# Designing a nanobody against a HicB-like antitoxin

The target is a bacterial protein containing a HicB-like antitoxin domain.

Target sequence: MKTLNDYMAMSYRMEIVEDKDEGGFVVSYPDLPGCITCGETVESAVANALDAKKAWLEAALEDGVEIHEPDSLEDYSGQFKLRIPRSLHRSLAEHSQREGISMNQYCVYLLSRNDAVFSK

Starting nanobody, numbered sequentially along the chain: EVQLLESGGGEVQPGGSLRLSCAASGFTGTGDSQSWYRQAPGKQREWVSVIRMNNDPDYAESVKGRFTISRDNAKNTLYLQMSSLRAEDTAVYYCAKFEVDLDGGSRMYWGQGTLVTVKP

Computed backbone of the complex, before any changes:
Amino acid sequence: MKTLNDYMAMSYRMEIVEDKDEGGFVVSYPDLPGCITCGETVESAVANALDAKKAWLEAALEDGVEIHEPDSLEDYSGQFKLRIPRSLHRSLAEHSQREGISMNQYCVYLLSRNDAVFSK
Amino acid sequence: EVQLLESGGGEVQPGGSLRLSCAASGFTGTGDSQSWYRQAPGKQREWVSVIRMNNDPDYAESVKGRFTISRDNAKNTLYLQMSSLRAEDTAVYYCAKFEVDLDGGSRMYWGQGTLVTVKP
């Protein structure tokens, strides 16, 4: 029988979509049906999504809801496409340049740091 | 006060159709998702369908092409149109809403359920 910590350690992919009509970003986990949240920035939306993942899994375990596991790591290339506002793109480019690393490396740092905060 | 109230369940012959309704009240946020789940006797509650805030529906493989989720925002009502019903669809169907609240944490809300019986 798997615990909350076991599921939290699994690699559930995120889907992030900009809400051009109302602003901000919507984040969902395709393999956790209905686990969805939003935030004004990508950073806040991702942080909220990590909290939502924990809350969703807690509720599912308490209520006896079937929890689908993500596919094995073999099904993950480590690549996905993210569409972001032009202002955020500029901000990430400026910050990464100041740090002397690629924008990709900077984004990985931000995502990894925030994902690890909710994976304990 | 959040409330979800399902209706529309009943007995039907195989190949028949039913439309389930879920009246929602007390919800204030955007970014929430609304879902249908079902629980057959002796089984875990399983996901059937979800509709996201951008009206993007998704379905469990077992019901794709047979069930349609929709909602009427003016009436705060979620629907599940079920067709080509099979004996395996017999279950108590629950309306659910996953609400993300940055102040008080994320929460899953359930209705009381409505019974759908597909006669053998």
């Amino acid at each position: 029988m798997k615990t909350l910590n076991d599921y939290m350690a699994m690699s559930y992919r995120m889907e992030i979509v900009e809400d051009k009509d109302e602003g901000g970003f919507v984040v969902s986990y395709p393999d956790l049906p209905g686990c969805i949240t939003c935030g004004e920035t990508v950073e806040s939306a991702v942080a909220n999504a990590l909290d939502a993942k924990k809350a969703w899994l807690e509720a599912a375990l308490e209520d006896g809801v079937e929890i689908h596991e993500p596919d094995s790591l073999e099904d993950y290339s480590g690549q996905f496409k993210l569409r972001i506002p032009r202002s955020l793109h500029r901000s990430l480019a400026e910050h990464s340049q100041r740090e002397g690393i690629s924008m990709n490396q900077y984004c990985v740092y931000l995502l990894s740091r925030n994902d690890a905060v909710f994976s304990k | 006060e959040v409330q979800l109230l399902e209706s529309g369940g009943g007995e039907v012959q195989p190949g028949g159709s039913l439309r389930l309704s879920c009246a929602a009240s007390g919800f204030t946020g955007t970014g929430d998702s609304q879902s249908w789940y079902r629980q057959a006797p002796g089984k875990q509650r399983e996901w059937v369908s979800v509709i996201r805030m951008n009206n993007d529906p998704d379905y469990a493989e077992s019901v794709k092409g047979r069930f349609t989720i929709s909602r009427d925002n003016a009436k705060n009502t979620l629907y599940l149109q079920m067709s080509s019903l099979r004996a395996e669809d017999t279950a108590v169907y629950y309306c659910a809403k996953f609400e993300v609240d940055l102040d008080g944490g994320s929460r899953m809300y359930w209705g009381q359920g409505t019974l759908v019986t597909v006669k053998p």

All the structures and binding effects here are computed, and it would take experiments to confirm them.

## 1. F98H and L102H

In the binder's CDR3 loop, F98 rests against target C35, A52, A55 and W56, while L102 touches target N48. Does the F98H, L102H variant enhance binding to the target?

Prediction: No, it greatly reduces binding, and no reliable bound arrangement emerges. Polar histidine may suit the hydrophobic patch around position 98 poorly, but either mutation could be responsible. The starting design remains the running best.

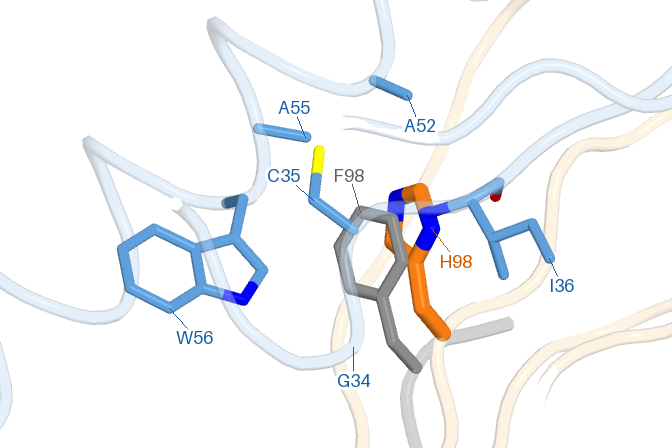
F98H is shown with the old side chain in gray, the new one in orange, and target G34, C35, I36, A52, A55 and W56 in blue. Only one of the repeated predictions is pictured each time, with dashes for its possible hydrogen bonds; only those that persist from model to model count as bonds in the text.

## 2. L102Y

Now only the binder's leucine beside target N48 changes. Can you say whether L102Y raises binding?

Prediction: It doesn't; binding is about flat. Tyrosine keeps the N48 contact, reaches target C38 and hydrogen bonds to its backbone. Added contacts need not bring a gain, perhaps because a new hydrogen bond only replaces one with water. The mutation is not kept.

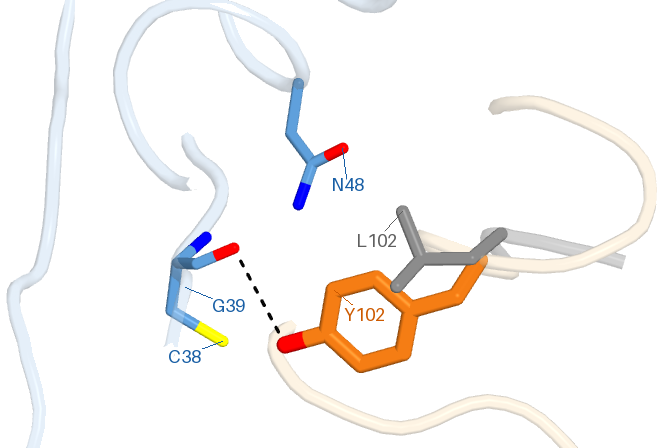
L102Y appears with target C38, G39 and N48.

## 3. F98W

Return to the binder's F98, lying against target C35, A52, A55 and W56. Does F98W reduce the binder's affinity for the target?

Prediction: No, affinity seems to increase greatly. Tryptophan keeps those neighbors, adds target G34 and I36, and hydrogen bonds to the I36 backbone. Its larger ring probably fills the patch better, while supplying an NH donor that phenylalanine lacks.

Elsewhere, binder V100 gains a contact with target I36 as binder R52 loses one. The binder's Y37 gives up its hydrogen bond to target P33, and L102 leaves target N48. Despite these losses, this design becomes the running best.

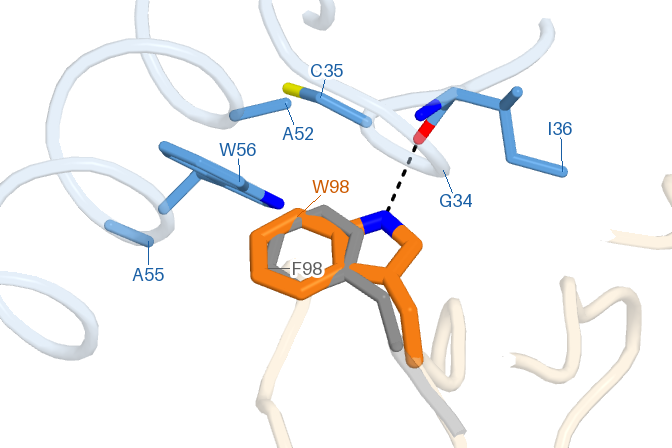
F98W is drawn among target G34, C35, I36, A52, A55 and W56.

## 4. S33A and W98R

The binder's S33, in CDR1, touches target G34 and hydrogen bonds to its backbone, while W98 occupies the hydrophobic patch. Does the S33A, W98R variant enhance binding?

Prediction: No, it reduces binding sharply, leaving no dependable model of the complex. Alanine removes a hydroxyl and arginine brings charge to a nonpolar surface, so both are plausible causes. Neither is carried forward.

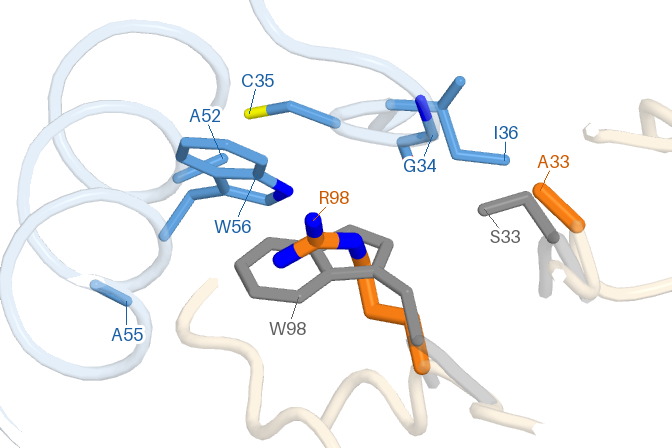
S33A and W98R are laid onto the earlier design's pose, with target G34, C35, I36, A52, A55 and W56.

## 5. M108Y

Further along the binder's CDR3, M108 leans on target W56. Would you say that M108Y raises binding?

Prediction: It doesn't; it lowers it by a large margin, and the binder's placement becomes uncertain. A rigid ring with a polar tip may not fit where flexible methionine does. The running best keeps M108.

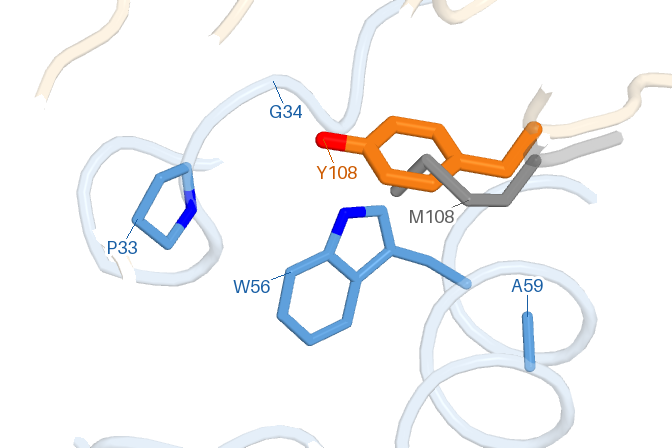
M108Y is shown with target P33, G34, W56 and A59.

## 6. W98F and M108F

The binder's W98 and M108 both touch target W56, and W98 also bonds to the backbone of target I36. Do W98F and M108F together reduce affinity?

Prediction: Yes, affinity seems to decrease. F108 reaches target W56, A59 and A60, but F98 holds only A55 and W56. Binder S33 loses its hold on target G34, V100 trades target I36 for A52, and L102 regains target N48. The rings may shift how the binder sits, though this design cannot divide the blame between them. Both mutations are dropped.

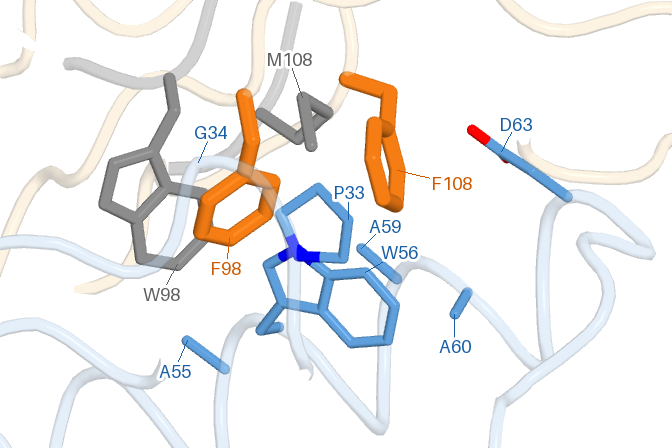
W98F and M108F appear with target P33, G34, A55, W56, A59, A60 and D63.

## 7. M53W and W98M

In the binder's CDR2, M53 lies against target V26 and I36, while W98 covers the patch around target A52, A55 and W56. Does the M53W, W98M variant enhance binding?

Prediction: No, it reduces binding severely, and no convincing complex forms. Methionine lacks the broad ring and NH of W98, and tryptophan might crowd position 53; their effects cannot be separated. The running best is unchanged.

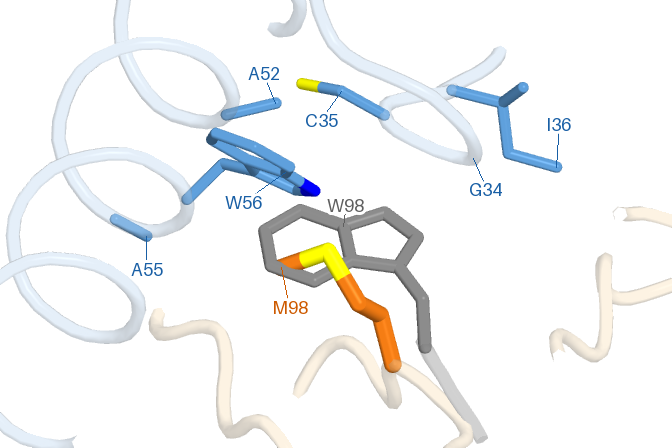
W98M is laid onto the earlier design's pose, beside target G34, C35, I36, A52, A55 and W56.

## 8. W98N and S106L

The binder's S106, in CDR3, only grazes target I36, T37, A52 and A55, at the edge of the patch that W98 covers. Can you say whether W98N with S106L raises binding?

Prediction: It doesn't; it lowers it greatly, with no clear docking position. Small, polar asparagine probably leaves the patch poorly covered, and leucine may be too bulky at 106. Neither mutation is kept.

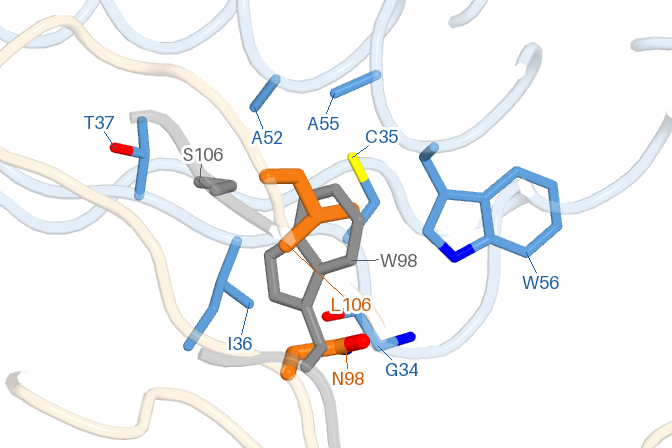
W98N and S106L are laid onto the earlier design's pose, with target G34, C35, I36, T37, A52, A55 and W56.

## 9. M108F

This time the binder's methionine against target W56 becomes phenylalanine with W98 still in place. Does M108F reduce affinity?

Prediction: Yes, affinity seems to decrease, even though the ring keeps target W56 and adds A59. The contacts do not explain the loss. Taken with design 5, it suggests that this position prefers a flexible chain to a ring, and that tyrosine's hydroxyl costs more still. M108 stays.

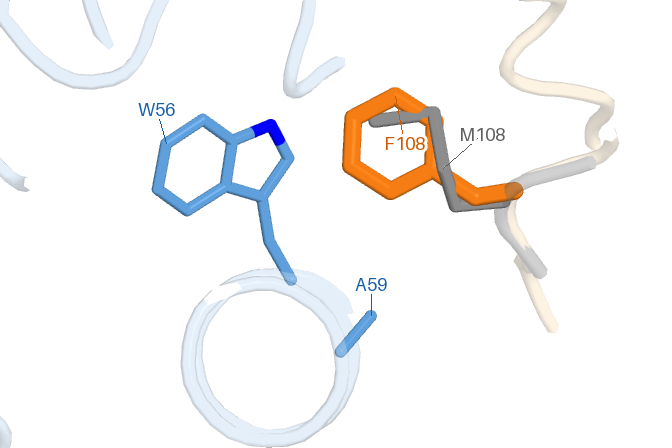
M108F is drawn with target W56 and A59.

## 10. S33D

Consider the binder's S33 alone, hydrogen bonded to the backbone of target G34. Does the S33D variant enhance binding?

Prediction: No, it greatly reduces binding, and the binder cannot be placed reliably. Serine can donate a hydrogen bond to a backbone carbonyl, whereas charged aspartate cannot and is costly to bury. That likely accounts for the loss, and S33 is retained.

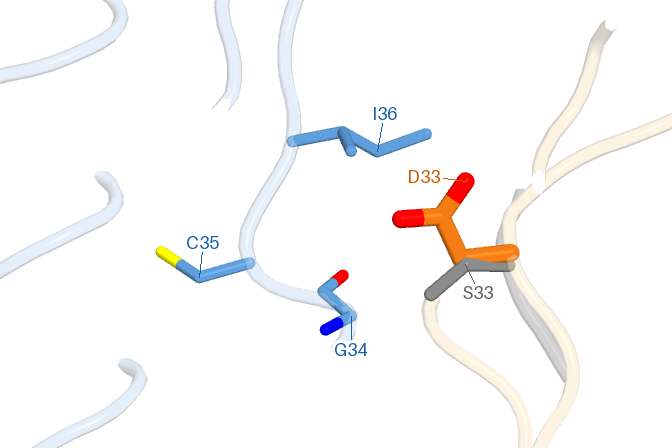
S33D is laid onto the earlier design's pose, near target G34, C35 and I36.

## 11. G31R

The binder's G31, in CDR1, makes no lasting contact with the target. Would you say that G31R raises binding?

Prediction: It does. Arginine forms salt bridges with target D19 and E22, hydrogen bonds to the backbone of G23, and lies against V26 and C38. Its long chain apparently carries a positive charge to an acidic area that glycine cannot reach. G31R joins F98W in the running best.

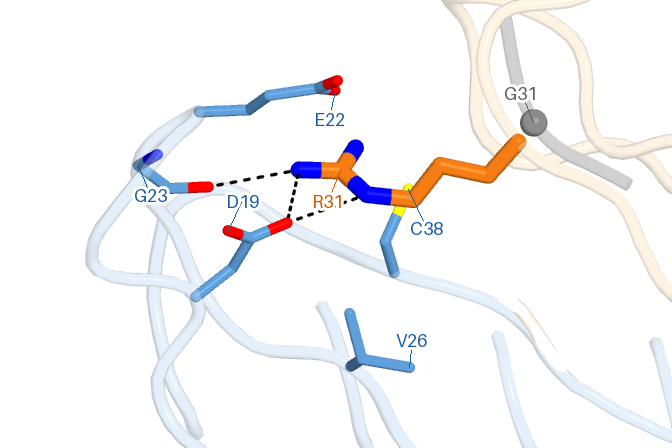
G31R is shown with target D19, E22, G23, V26 and C38.

## 12. D58E and S106G

The binder's D58, in CDR2, has no steady partner on the target, and S106 just brushes target I36, T37, A52 and A55. Do D58E and S106G reduce affinity?

Prediction: No, affinity seems to increase. Yet E58 only skims target P30, and G106 scarcely meets target A55. Binder T30 gains a hydrogen bond to target E22, while W98 loses its packing against I36 but keeps the backbone bond. Glycine might let CDR3 settle differently, but neither mutation can take the credit alone. Both enter the running best.

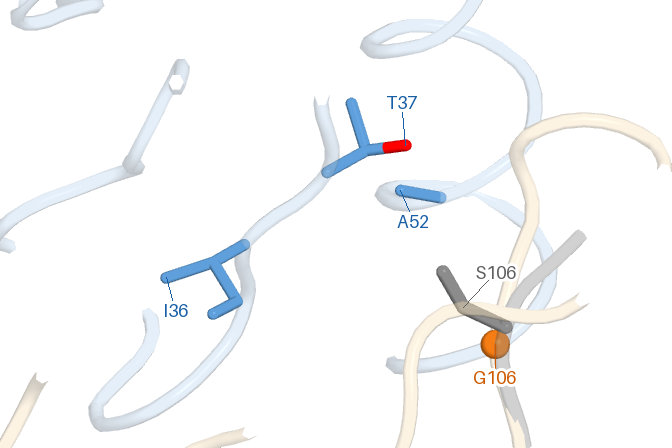
S106G appears with target I36, T37 and A52.

## 13. D32F and G104N

In the binder's CDR1, D32 lightly touches target I36, and in CDR3 the backbone of G104 hydrogen bonds to target T37. Does the D32F, G104N variant enhance binding?

Prediction: Yes, it enhances binding. F32 still only grazes I36, and N104 exchanges the T37 bond for a faint contact with target A55. Binder L102 returns to target N48, while T30 loses its bond to target E22. These contacts offer no clear explanation, and the mutations are carried forward as a pair.

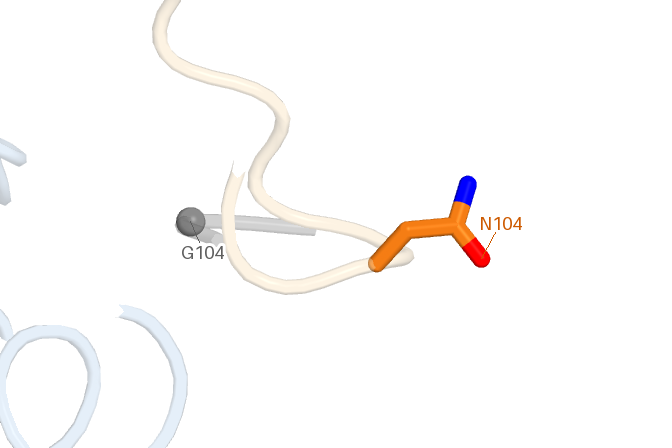
G104N is shown with the old binder laid onto the new pose and no target residue close enough to draw.

## 14. W98Y

The binder's W98 now touches target G34, C35, A52, A55 and W56 and bonds to the I36 backbone. Can you say whether W98Y raises binding?

Prediction: It doesn't; it lowers it greatly. Tyrosine contacts target C35, I36 and W56, loses the packing against G34, A52 and A55, and hydrogen bonds to the A52 backbone instead. An aromatic ring with a donor thus appears insufficient; tryptophan's shape and the placement of its NH probably matter. W98 stays.

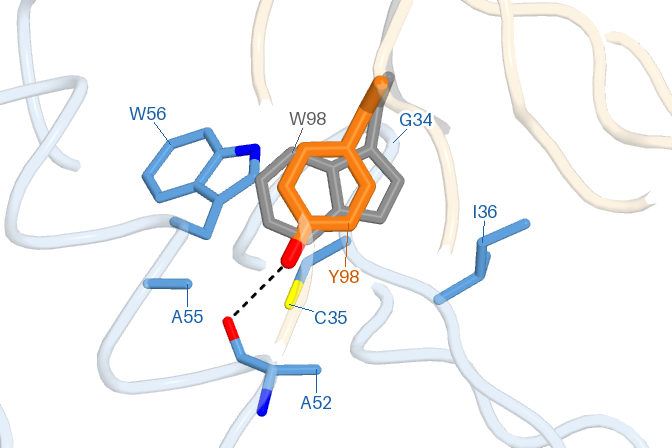
W98Y is drawn among target G34, C35, I36, A52, A55 and W56.

## 15. N104H

The binder's N104 makes only glancing contact with target A55. Does N104H reduce affinity?

Prediction: No, affinity seems steady. Histidine meets A55 just as lightly, which suggests that neither side chain contributes much directly. The running best keeps N104.

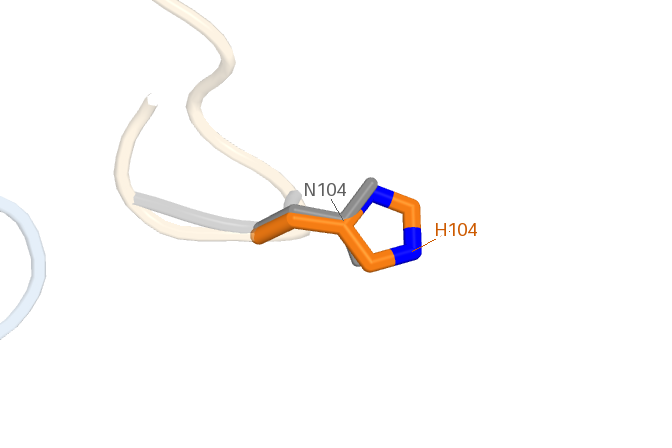
N104H is shown with no target residue near enough to draw.

## 16. R31N

The binder's R31 pairs with target D19 and E22, bonds to the G23 backbone, and rests on V26 and C38. Does the R31N variant enhance binding?

Prediction: No, it reduces binding. Only a slight contact with target C38 remains. Asparagine is polar, but presumably lacks the length and charge to engage the acidic residues. The mutation is dropped.

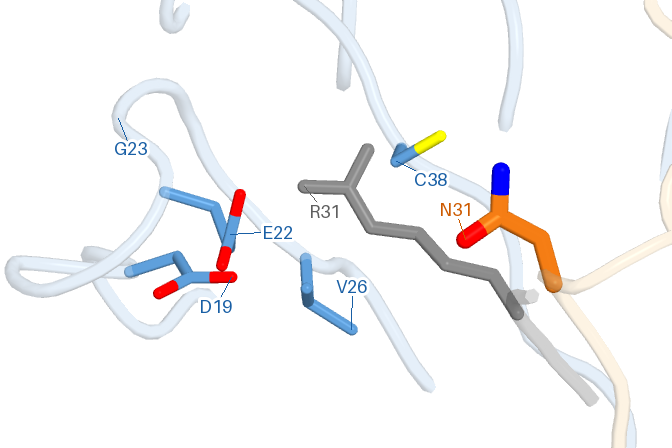
R31N appears with target D19, E22, G23, V26 and C38.

## 17. R31I and V50A

Besides its salt bridges, the binder's R31 lies against target V26 and C38, while V50, in CDR2, just reaches target G34. Would you say that R31I with V50A raises binding?

Prediction: It doesn't; it lowers it sharply. Neither new residue keeps a steady contact with the target. Losing arginine's interactions probably hurts, and alanine may remove support within the binder, but V50A is not tested alone. The running best is unchanged.

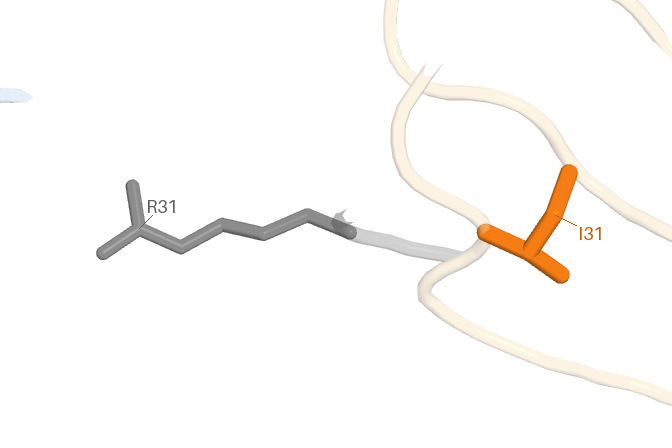
R31I is shown with the old binder laid onto the new pose and no target residue within drawing range.

## 18. R31A

Here the binder's arginine, which reaches target D19, E22, G23, V26 and C38, is cut back to a methyl group. Does R31A reduce affinity?

Prediction: Yes, affinity seems to decrease, and alanine makes no lasting target contact. The loss resembles that of R31N, supporting a role for arginine's reach and charge. The larger drop in design 17 may therefore owe something to isoleucine itself or to V50A. R31 stays.

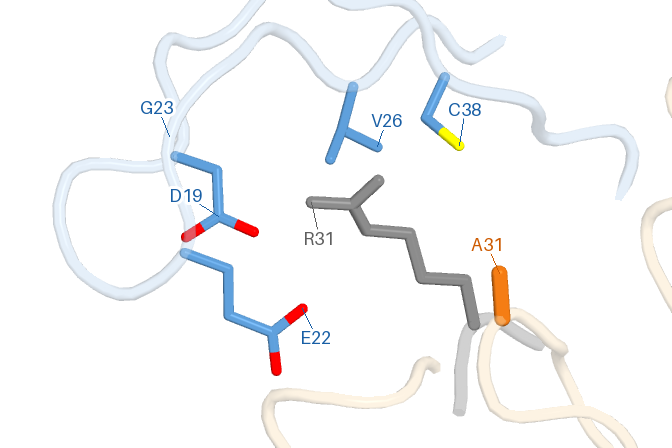
R31A is drawn with target D19, E22, G23, V26 and C38.

## What this target wants from a binder

The overall best is design 13, carrying G31R, D32F, D58E, F98W, G104N and S106G. It is predicted to bind far better than the starting nanobody, and its interface is modelled with confidence.

Final sequence: EVQLLESGGGEVQPGGSLRLSCAASGFTGTRFSQSWYRQAPGKQREWVSVIRMNNDPEYAESVKGRFTISRDNAKNTLYLQMSSLRAEDTAVYYCAKWEVDLDNGGRMYWGQGTLVTVKP

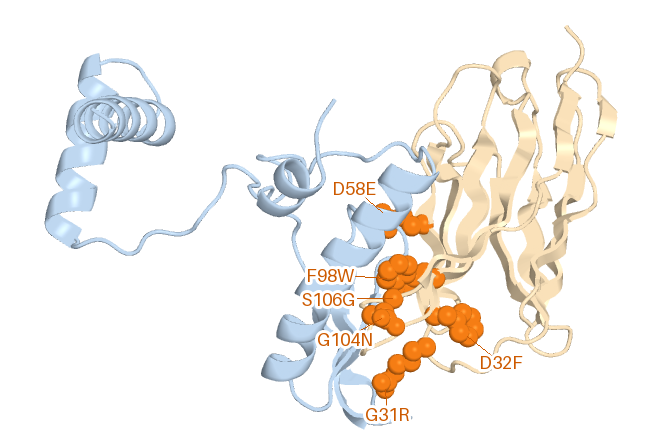
The whole final complex shows the target in pale blue and the binder in pale orange, with side chains that differ from the start as orange spheres.

Above all, the predictions favor tryptophan at binder position 98, covering target G34, C35, A52, A55 and W56 and bonding to the I36 backbone. They also favor a long, positive arginine at 31 to reach target D19 and E22, a small serine at 33 against target G34, and flexible methionine at 108 beside target W56. D58E with S106G, and D32F with G104N, are favored as pairs, for reasons the contacts leave unclear.

The binder's V100 and L102 extend the modelled interface to target I36, T37 and N48. Its framework takes part too: W47 meets target P33, and Y37, Q44, R45 and W110 line the target stretch from D63 to E66, although no design tests these framework positions.

The predictions argue against replacing W98, even with another aromatic residue, and against shortening R31, putting aspartate at 33, or placing phenylalanine or tyrosine at 108. Extra contacts alone are a poor guide, since they bring no computed gain at 102 and accompany a loss at 108.